# An antibody Fv against a FeoA domain protein

Our target is a FeoA domain protein from Pseudoramibacter, possibly just one domain of it. The site spans two helical stretches, strands and adjoining loops. All structures and binding effects here are computed, and nothing has been measured.

Target sequence: MWCFAAPSDAARCQIKRRSAHEKWKEEREEDMPLSLADLNTEYQIKFIRGKDEVIKHMNDLGFVLGATVKPIQKLGGNLIVQIKESRVAIDKSMADKIIV

Starting Fv: VH: QVQLQQSDAELVKPGASVKISCKASGYTLTSQLFHWAKQKPEQGLEWIGYIESVFGITKYNEKFKGKATLTADKSSSTAYMQLNSLTSEDSAVYFCKRLDLEHWGQGTTLTVSS VL: DIQMTQSPASLSVSVGETVTITCRASENIDDTLAWYQQKQGKSPQLLVYATDNLEDGVPSRFSGSGSGTQYSLKINSLQSEDFGSYYCQHSYLMVLTFGGGTRLEIK

Modelled complex:
Amino acid sequence: MWCFAAPSDAARCQIKRRSAHEKWKEEREEDMPLSLADLNTEYQIKFIRGKDEVIKHMNDLGFVLGATVKPIQKLGGNLIVQIKESRVAIDKSMADKIIV
Amino acid sequence: QVQLQQSDAELVKPGASVKISCKASGYTLTSQLFHWAKQKPEQGLEWIGYIESVFGITKYNEKFKGKATLTADKSSSTAYMQLNSLTSEDSAVYFCKRLDLEHWGQGTTLTVSS
Amino acid sequence: DIQMTQSPASLSVSVGETVTITCRASENIDDTLAWYQQKQGKSPQLLVYATDNLEDGVPSRFSGSGSGTQYSLKINSLQSEDFGSYYCQHSYLMVLTFGGGTRLEIK
Repeated sequence: MWCFAAPSDAARCQIKRRSAHEKWKEEREEDMPLSLADLNTEYQIKFIRGKDEVIKHMNDLGFVLGATVKPIQKLGGNLIVQIKESRVAIDKSMADKIIV
Repeated sequence: QVQLQQSDAELVKPGASVKISCKASGYTLTSQLFHWAKQKPEQGLEWIGYIESVFGITKYNEKFKGKATLTADKSSSTAYMQLNSLTSEDSAVYFCKRLDLEHWGQGTTLTVSS
Repeated sequence: DIQMTQSPASLSVSVGETVTITCRASENIDDTLAWYQQKQGKSPQLLVYATDNLEDGVPSRFSGSGSGTQYSLKINSLQSEDFGSYYCQHSYLMVLTFGGGTRLEIK
């Protein structure tokens, strides 16, 4: 039991005693493509992967860094997303590039 | 449930132009994106391009640049394809699809005959 | 641009046989592969999307598989209503490309 060697070790023990749920949640939130995000849940866009043309297309539709996005429905490999007050459809390959 | 309704079959002379429509009925999206495809009799499918209804963003298969012009009307949920300088090679069935749907429209048959 | 090579171009098979149709992409298409069935005079009907997801109402004898550049559609225990043409299609980065098609004829 190496957590109890000293008071400073008690502080590190507290850090190491973070629940598996808290660690799992943090890892889940770091890099998640929009295609895997939960429906009817709001996320903020962290970045968009891809060539400049793809990024420009997404930006024109309102998918910009820091924007709030909410997946609404999956239809035939496509995703309906609410971005601001707009609802738009994107395919899986585009949703994979949007990181939330 | 959203349905796609394409305009009726067309019989036209070489050199003319034609405008085919594709109307989506049912739920609407703020931005609607329509794909178009061509199928010659007893042949395969060939992608023409897409049009996005809010900003008019298009992308064309290089083979169809200059032949096809894609437009859309957001308020009526209708996409249009104009085909110019028609020849017998343009005789085909043309299909449209809104990005979020599972299937293509019913098709519009174009016959170019002198 | 990404080429799609579909094979075979045609097949003549008996009811009850198992059929496999393949598509090869010239570049990785990130599982954006769909399979369509087309009856003569009809529009293409979706069978499988995103490589291996069966569209609602499609019989379980159809299945898709693959990744990267190679994809397959398998039809187990072929039925007489399965005749027609089959097409693969990628939708990678909003560009669509169709395979050349496979005409399936039932003996």

Numbering runs sequentially along each chain, without an antibody scheme. Antibody residues carry the label VH or VL, and each candidate is built on the current lead and compared with it.

## The strands and the flanking helices

VH L29V with VL T32D: a probable large improvement. In CDR-H1, VH Leu29 rests on target Ile80, whereas the shorter valine finds no steady partner here. In CDR-L1, VL position 32 trades target Ser93 for Lys92, whose positive charge may suit aspartate. VH Ser31 also shifts its hydrogen bonding from the backbone of target Arg87 to that of Ala89. We cannot divide the credit, and both swaps go forward.

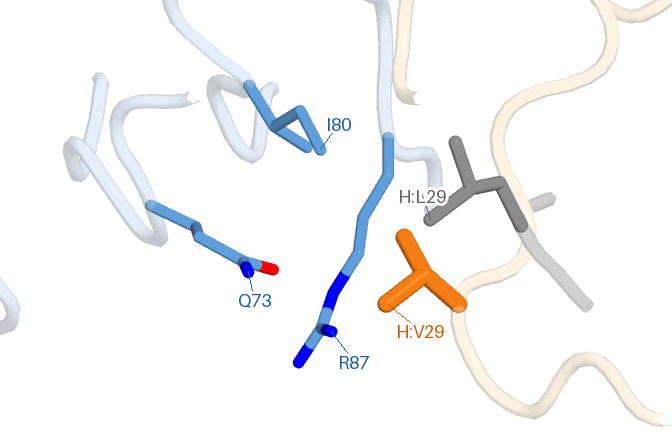
VH L29V near target Gln73, Ile80 and Arg87, with the old binder overlaid on the new pose (old side chain gray, new orange, target blue). In every panel, a dashed line is a polar contact in that particular model; the text counts only contacts that most of the models share.

With VH L99V and VH D100T applied in CDR-H3, binding is presumably much reduced. In the current lead, VH Leu99 lies against target Asn78, Ala89 and Ile90, and VH Asp100 against Ile80. The candidate has no reliable pose, so we can only suspect that the shorter, branched replacements fit poorly.

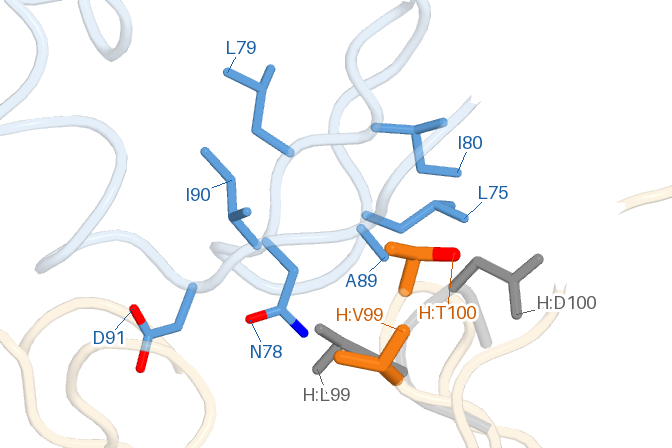
VH L99V and D100T overlaid on the earlier pose, near target Asn78, Ile80, Ala89 and Ile90.

Given VH Y50Q and VH V54T in CDR-H2, the candidate is expected to fall far short of the current lead. VH Tyr50 hydrogen-bonds to target His57, which glutamine scarcely reaches. VH Val54 brushes target Ser86 and Arg87, while threonine makes no lasting contact. Nearby, VH Phe55 leaves target Leu61 and Val88, suggesting that the loop sits less snugly.

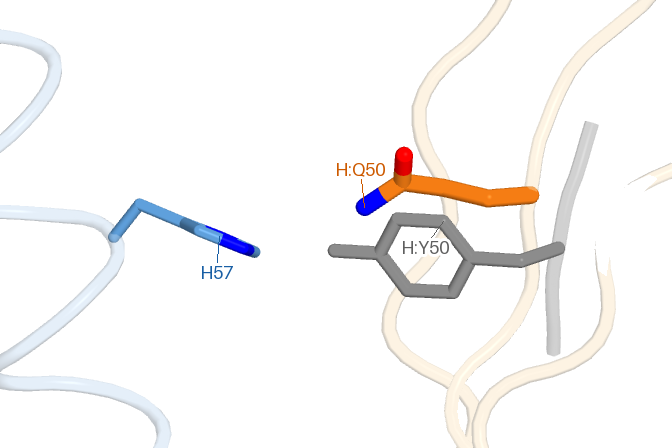
VH Y50Q beside target His57.

I'd call VH S31T neutral for predicted binding. Serine's hydrogen bond to the target Ala89 backbone gives way to threonine leaning on Arg87. One contact may offset the other, and we keep serine.

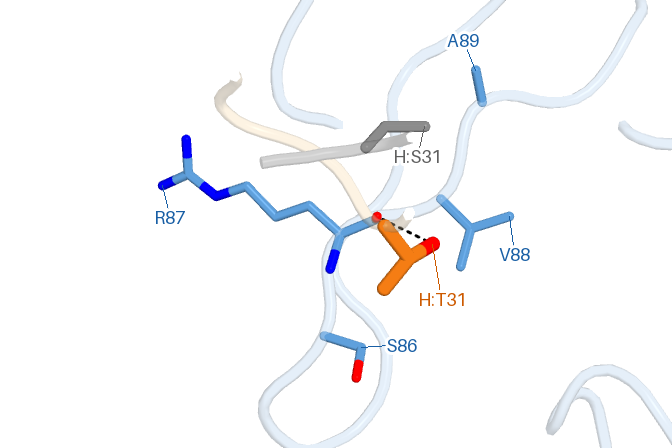
VH S31T beside target Ser86, Arg87, Val88 and Ala89.

In the candidate with VH L33N and VL Y92E, the modelled interaction is strengthened. VH Leu33 only grazes target Ala89, but asparagine settles against it and hydrogen-bonds to its backbone, a natural use for an amide. In CDR-L3, VL Tyr92 lies on target Ser93 and Lys97, while glutamate merely skims Asp91 and Ser93. Either swap could be responsible, and both join the current lead.

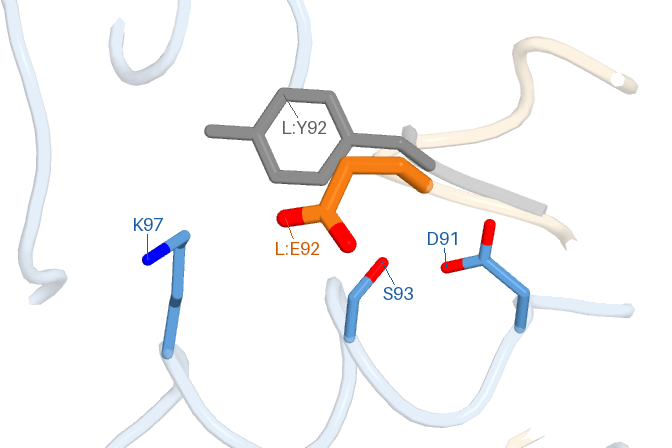
VL Y92E near target Asp91, Ser93 and Lys97.

## Around target His57 and Leu61

VH Y50V with VH L101I: a probable large impairment. Valine has neither tyrosine's ring nor its hydroxyl, and both the packing and the hydrogen bond with target His57 disappear. In CDR-H3, VH position 101 hardly meets target Leu75 before or after. Losing tyrosine is the likelier cause, although the swaps come together.

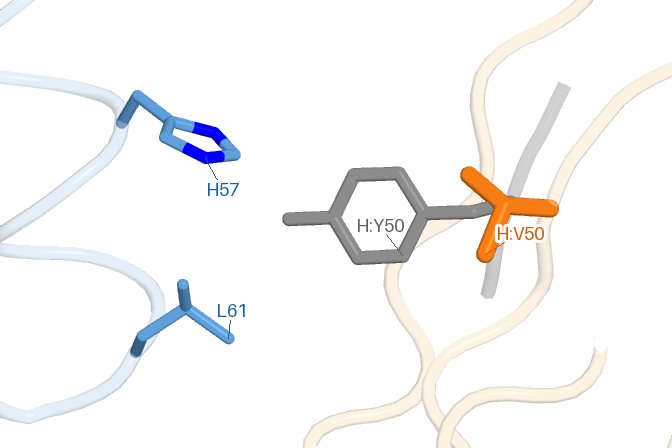
VH Y50V near target His57 and Leu61.

With VH E52L and VH L101F applied, binding is presumably reduced. VH position 52 in CDR-H2 touches target Leu61 as either residue, and VH Phe101 makes fuller contact with target Leu75. However, VH Tyr50 and VH Lys59 stop packing against target His57. The added hydrophobic surface may come at the expense of neighbouring contacts.

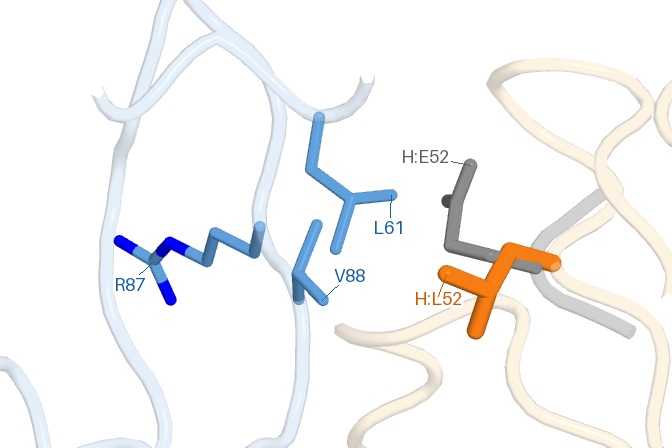
VH E52L beside target Leu61, Arg87 and Val88.

## Target Asn78, Ala89 and Ile90

Given VH L99R and VL D32Y, we expect binding far below that of the current lead. VH Leu99 fits against target Asn78, Ala89 and Ile90, and VL Asp32 lightly touches Lys92 and Ser93. No dependable pose emerges for the candidate. Arginine would bring charge into a largely nonpolar spot, and tyrosine would remove an acid near a lysine, so either could hurt.

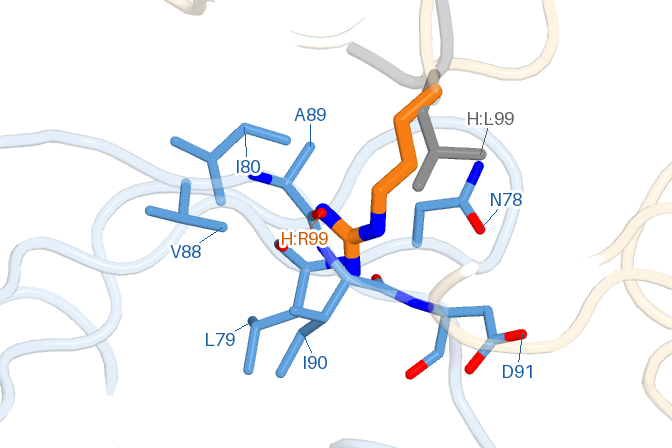
VH L99R overlaid on the earlier pose, among target Asn78, Ala89, Ile90 and Asp91.

I'd call VH I57K with VH L99V a heavy loser for predicted binding. In CDR-H2, lysine keeps isoleucine's contacts with target Asp60 and Leu61 and adds a salt bridge to Asp60. VH Val99 retains the backbone hydrogen bond to target Asn78 but no longer reaches Ile90, and VH Tyr50 lets go of target His57. Those losses plausibly outweigh the new charge pair.

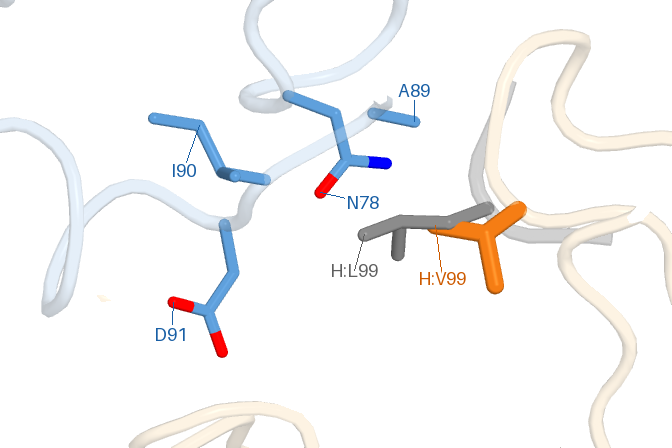
VH L99V beside target Asn78, Ala89, Ile90 and Asp91.

## CDR-H1 and CDR-L3

In the candidate with VH S31W and VH N33L, the modelled interaction is greatly weakened. Tryptophan spreads across target Leu61, Val88 and Ala89 and pairs backbones with Arg87, while leucine has no stable contact. The hydrogen bonds from VH Ser31 and VH Asn33 to the target Ala89 backbone both vanish, and extra bulk seems a poor substitute.

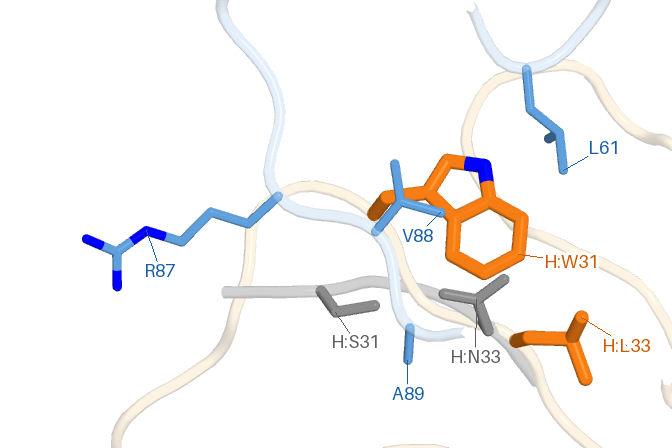
VH S31W and N33L near target Leu61, Arg87, Val88 and Ala89.

VH L101F with VL L93W: probably a severe impairment. VH position 101 stays at the fringe of target Leu75. VL Leu93 nestles among target Val54, Ser93, Met94 and Lys97. Tryptophan keeps the backbone hydrogen bonds but packs against only Val54 and Met94, perhaps because its broad ring cannot seat between the helices.

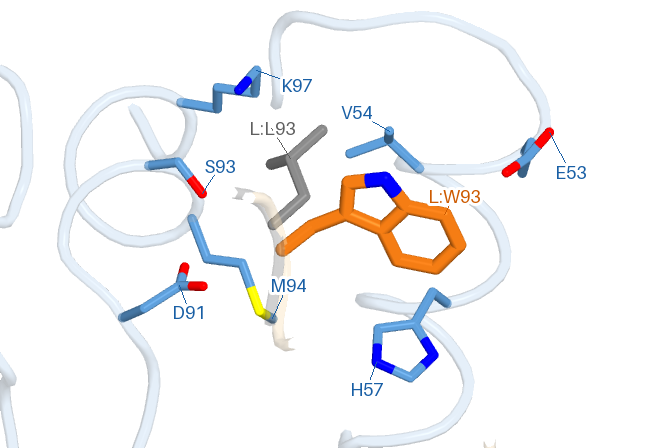
VL L93W among target Val54, Ser93, Met94 and Lys97.

With VH S31W and VH N33V applied, binding is presumably cut sharply. Tryptophan now covers target Leu61, Ile83, Ser86 and Val88, while valine only brushes Ala89. Again both hydrogen bonds to the target Ala89 backbone are gone. This hints that small polar residues suit the strand, though we cannot separate gaining tryptophan from losing asparagine.

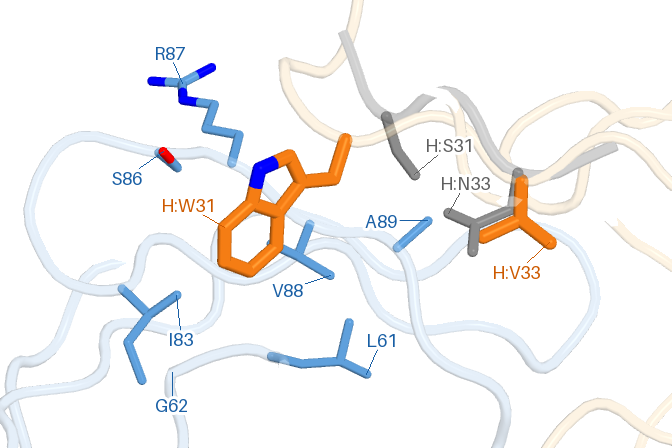
VH S31W and N33V near target Leu61, Ile83, Val88 and Ala89, with the old binder overlaid on the new pose.

## CDR-H3 and the edges of the site

Given VH I57R and VH L99Y, the candidate is expected to trail the current lead by a wide margin. The swaps replace isoleucine against target Asp60 and Leu61, and leucine against Asn78, Ala89 and Ile90. Crowding by the larger side chains is conceivable, but there is no trustworthy pose to show it.

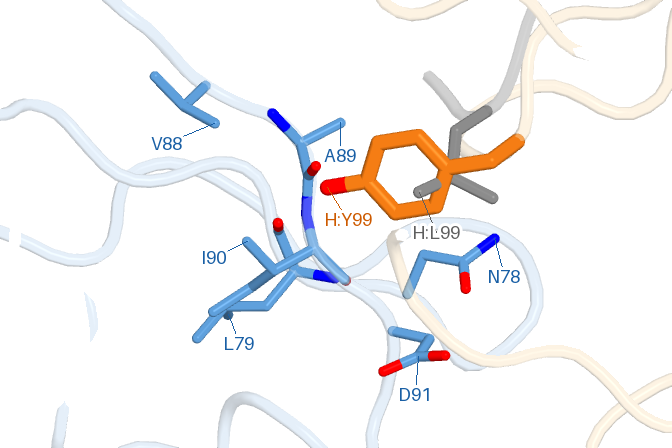
VH L99Y overlaid on the earlier pose, near target Asn78, Ala89 and Ile90.

I'd call VL D32N a loser for predicted binding. Aspartate barely meets target Lys92 and Ser93, while asparagine actually packs against Lys92. Since this lone swap keeps the shape and removes the charge, I infer that attraction to the lysine matters even without close contact. VL Leu93 also loses its packing on target Ser93.

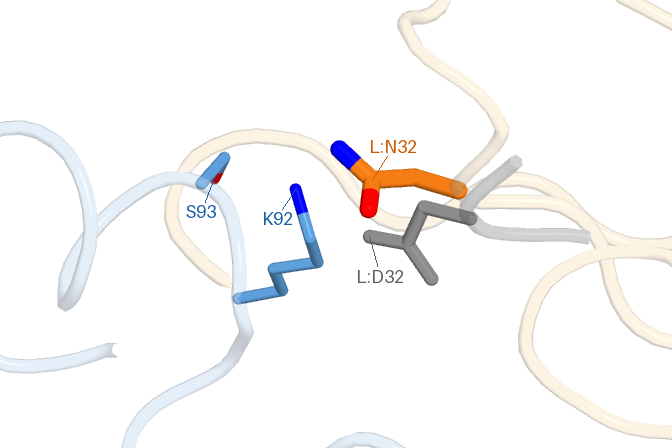
VL D32N beside target Lys92 and Ser93.

In the VH E102H candidate, the modelled interaction is strengthened. The CDR-H3 glutamate rests on target Leu75, whereas histidine lies against Gly76 and hydrogen-bonds to its backbone. Glycine leaves its backbone accessible, which may suit a flat, polar ring. The gain comes even though VH Asn33 loses its hydrogen bond to target Ala89, and we keep the swap.

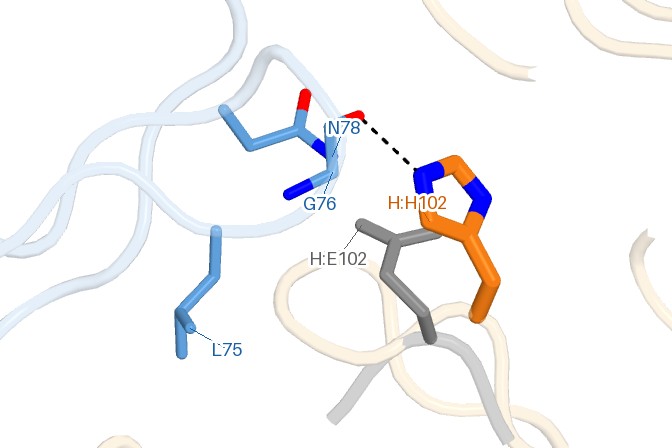
VH E102H beside target Leu75, Gly76 and Asn78.

## The interface as a whole

That candidate is the best overall, carrying VH L29V, L33N and E102H with VL T32D and Y92E. Its interface is modelled with confidence, and it is predicted to bind far better than the starting Fv.

Final Fv: VH: QVQLQQSDAELVKPGASVKISCKASGYTVTSQNFHWAKQKPEQGLEWIGYIESVFGITKYNEKFKGKATLTADKSSSTAYMQLNSLTSEDSAVYFCKRLDLHHWGQGTTLTVSS VL: DIQMTQSPASLSVSVGETVTITCRASENIDDDLAWYQQKQGKSPQLLVYATDNLEDGVPSRFSGSGSGTQYSLKINSLQSEDFGSYYCQHSELMVLTFGGGTRLEIK

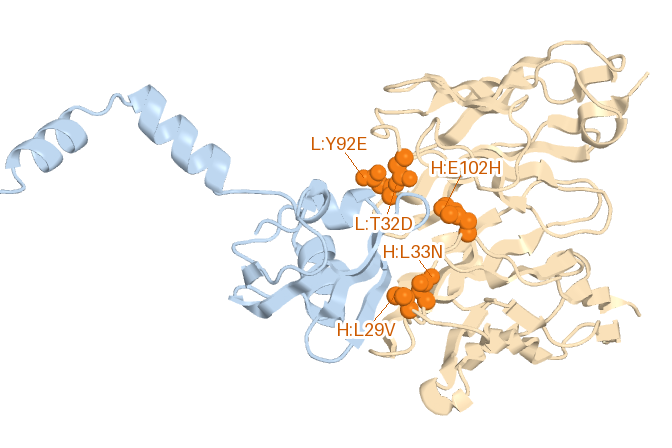
The final complex, with the target pale blue, the binder pale orange and side chains changed from the start as orange spheres.

So what does this target want? The predictions favor medium-sized hydrophobic anchors: VH Leu99 against target Asn78 and Ile90, and VL Leu93 between the helices. They favor VH Tyr50, offering a ring and a hydroxyl to target His57, with VH Phe55 and VH Ile57 covering target Leu61. Along the strand, they favor serine or threonine at VH position 31, and perhaps asparagine at 33. Single swaps give the clearest support, pointing to histidine at VH position 102 by target Gly76 and a negative charge at VL position 32 near target Lys92.

The predictions argue against shrinking, enlarging or charging VH Leu99, stripping the ring from VH Tyr50, and placing tryptophan at VH position 31 or VL position 93. Those warnings all rest on paired swaps, but they suggest that a new salt bridge or a larger side chain is a poor trade for a close fit.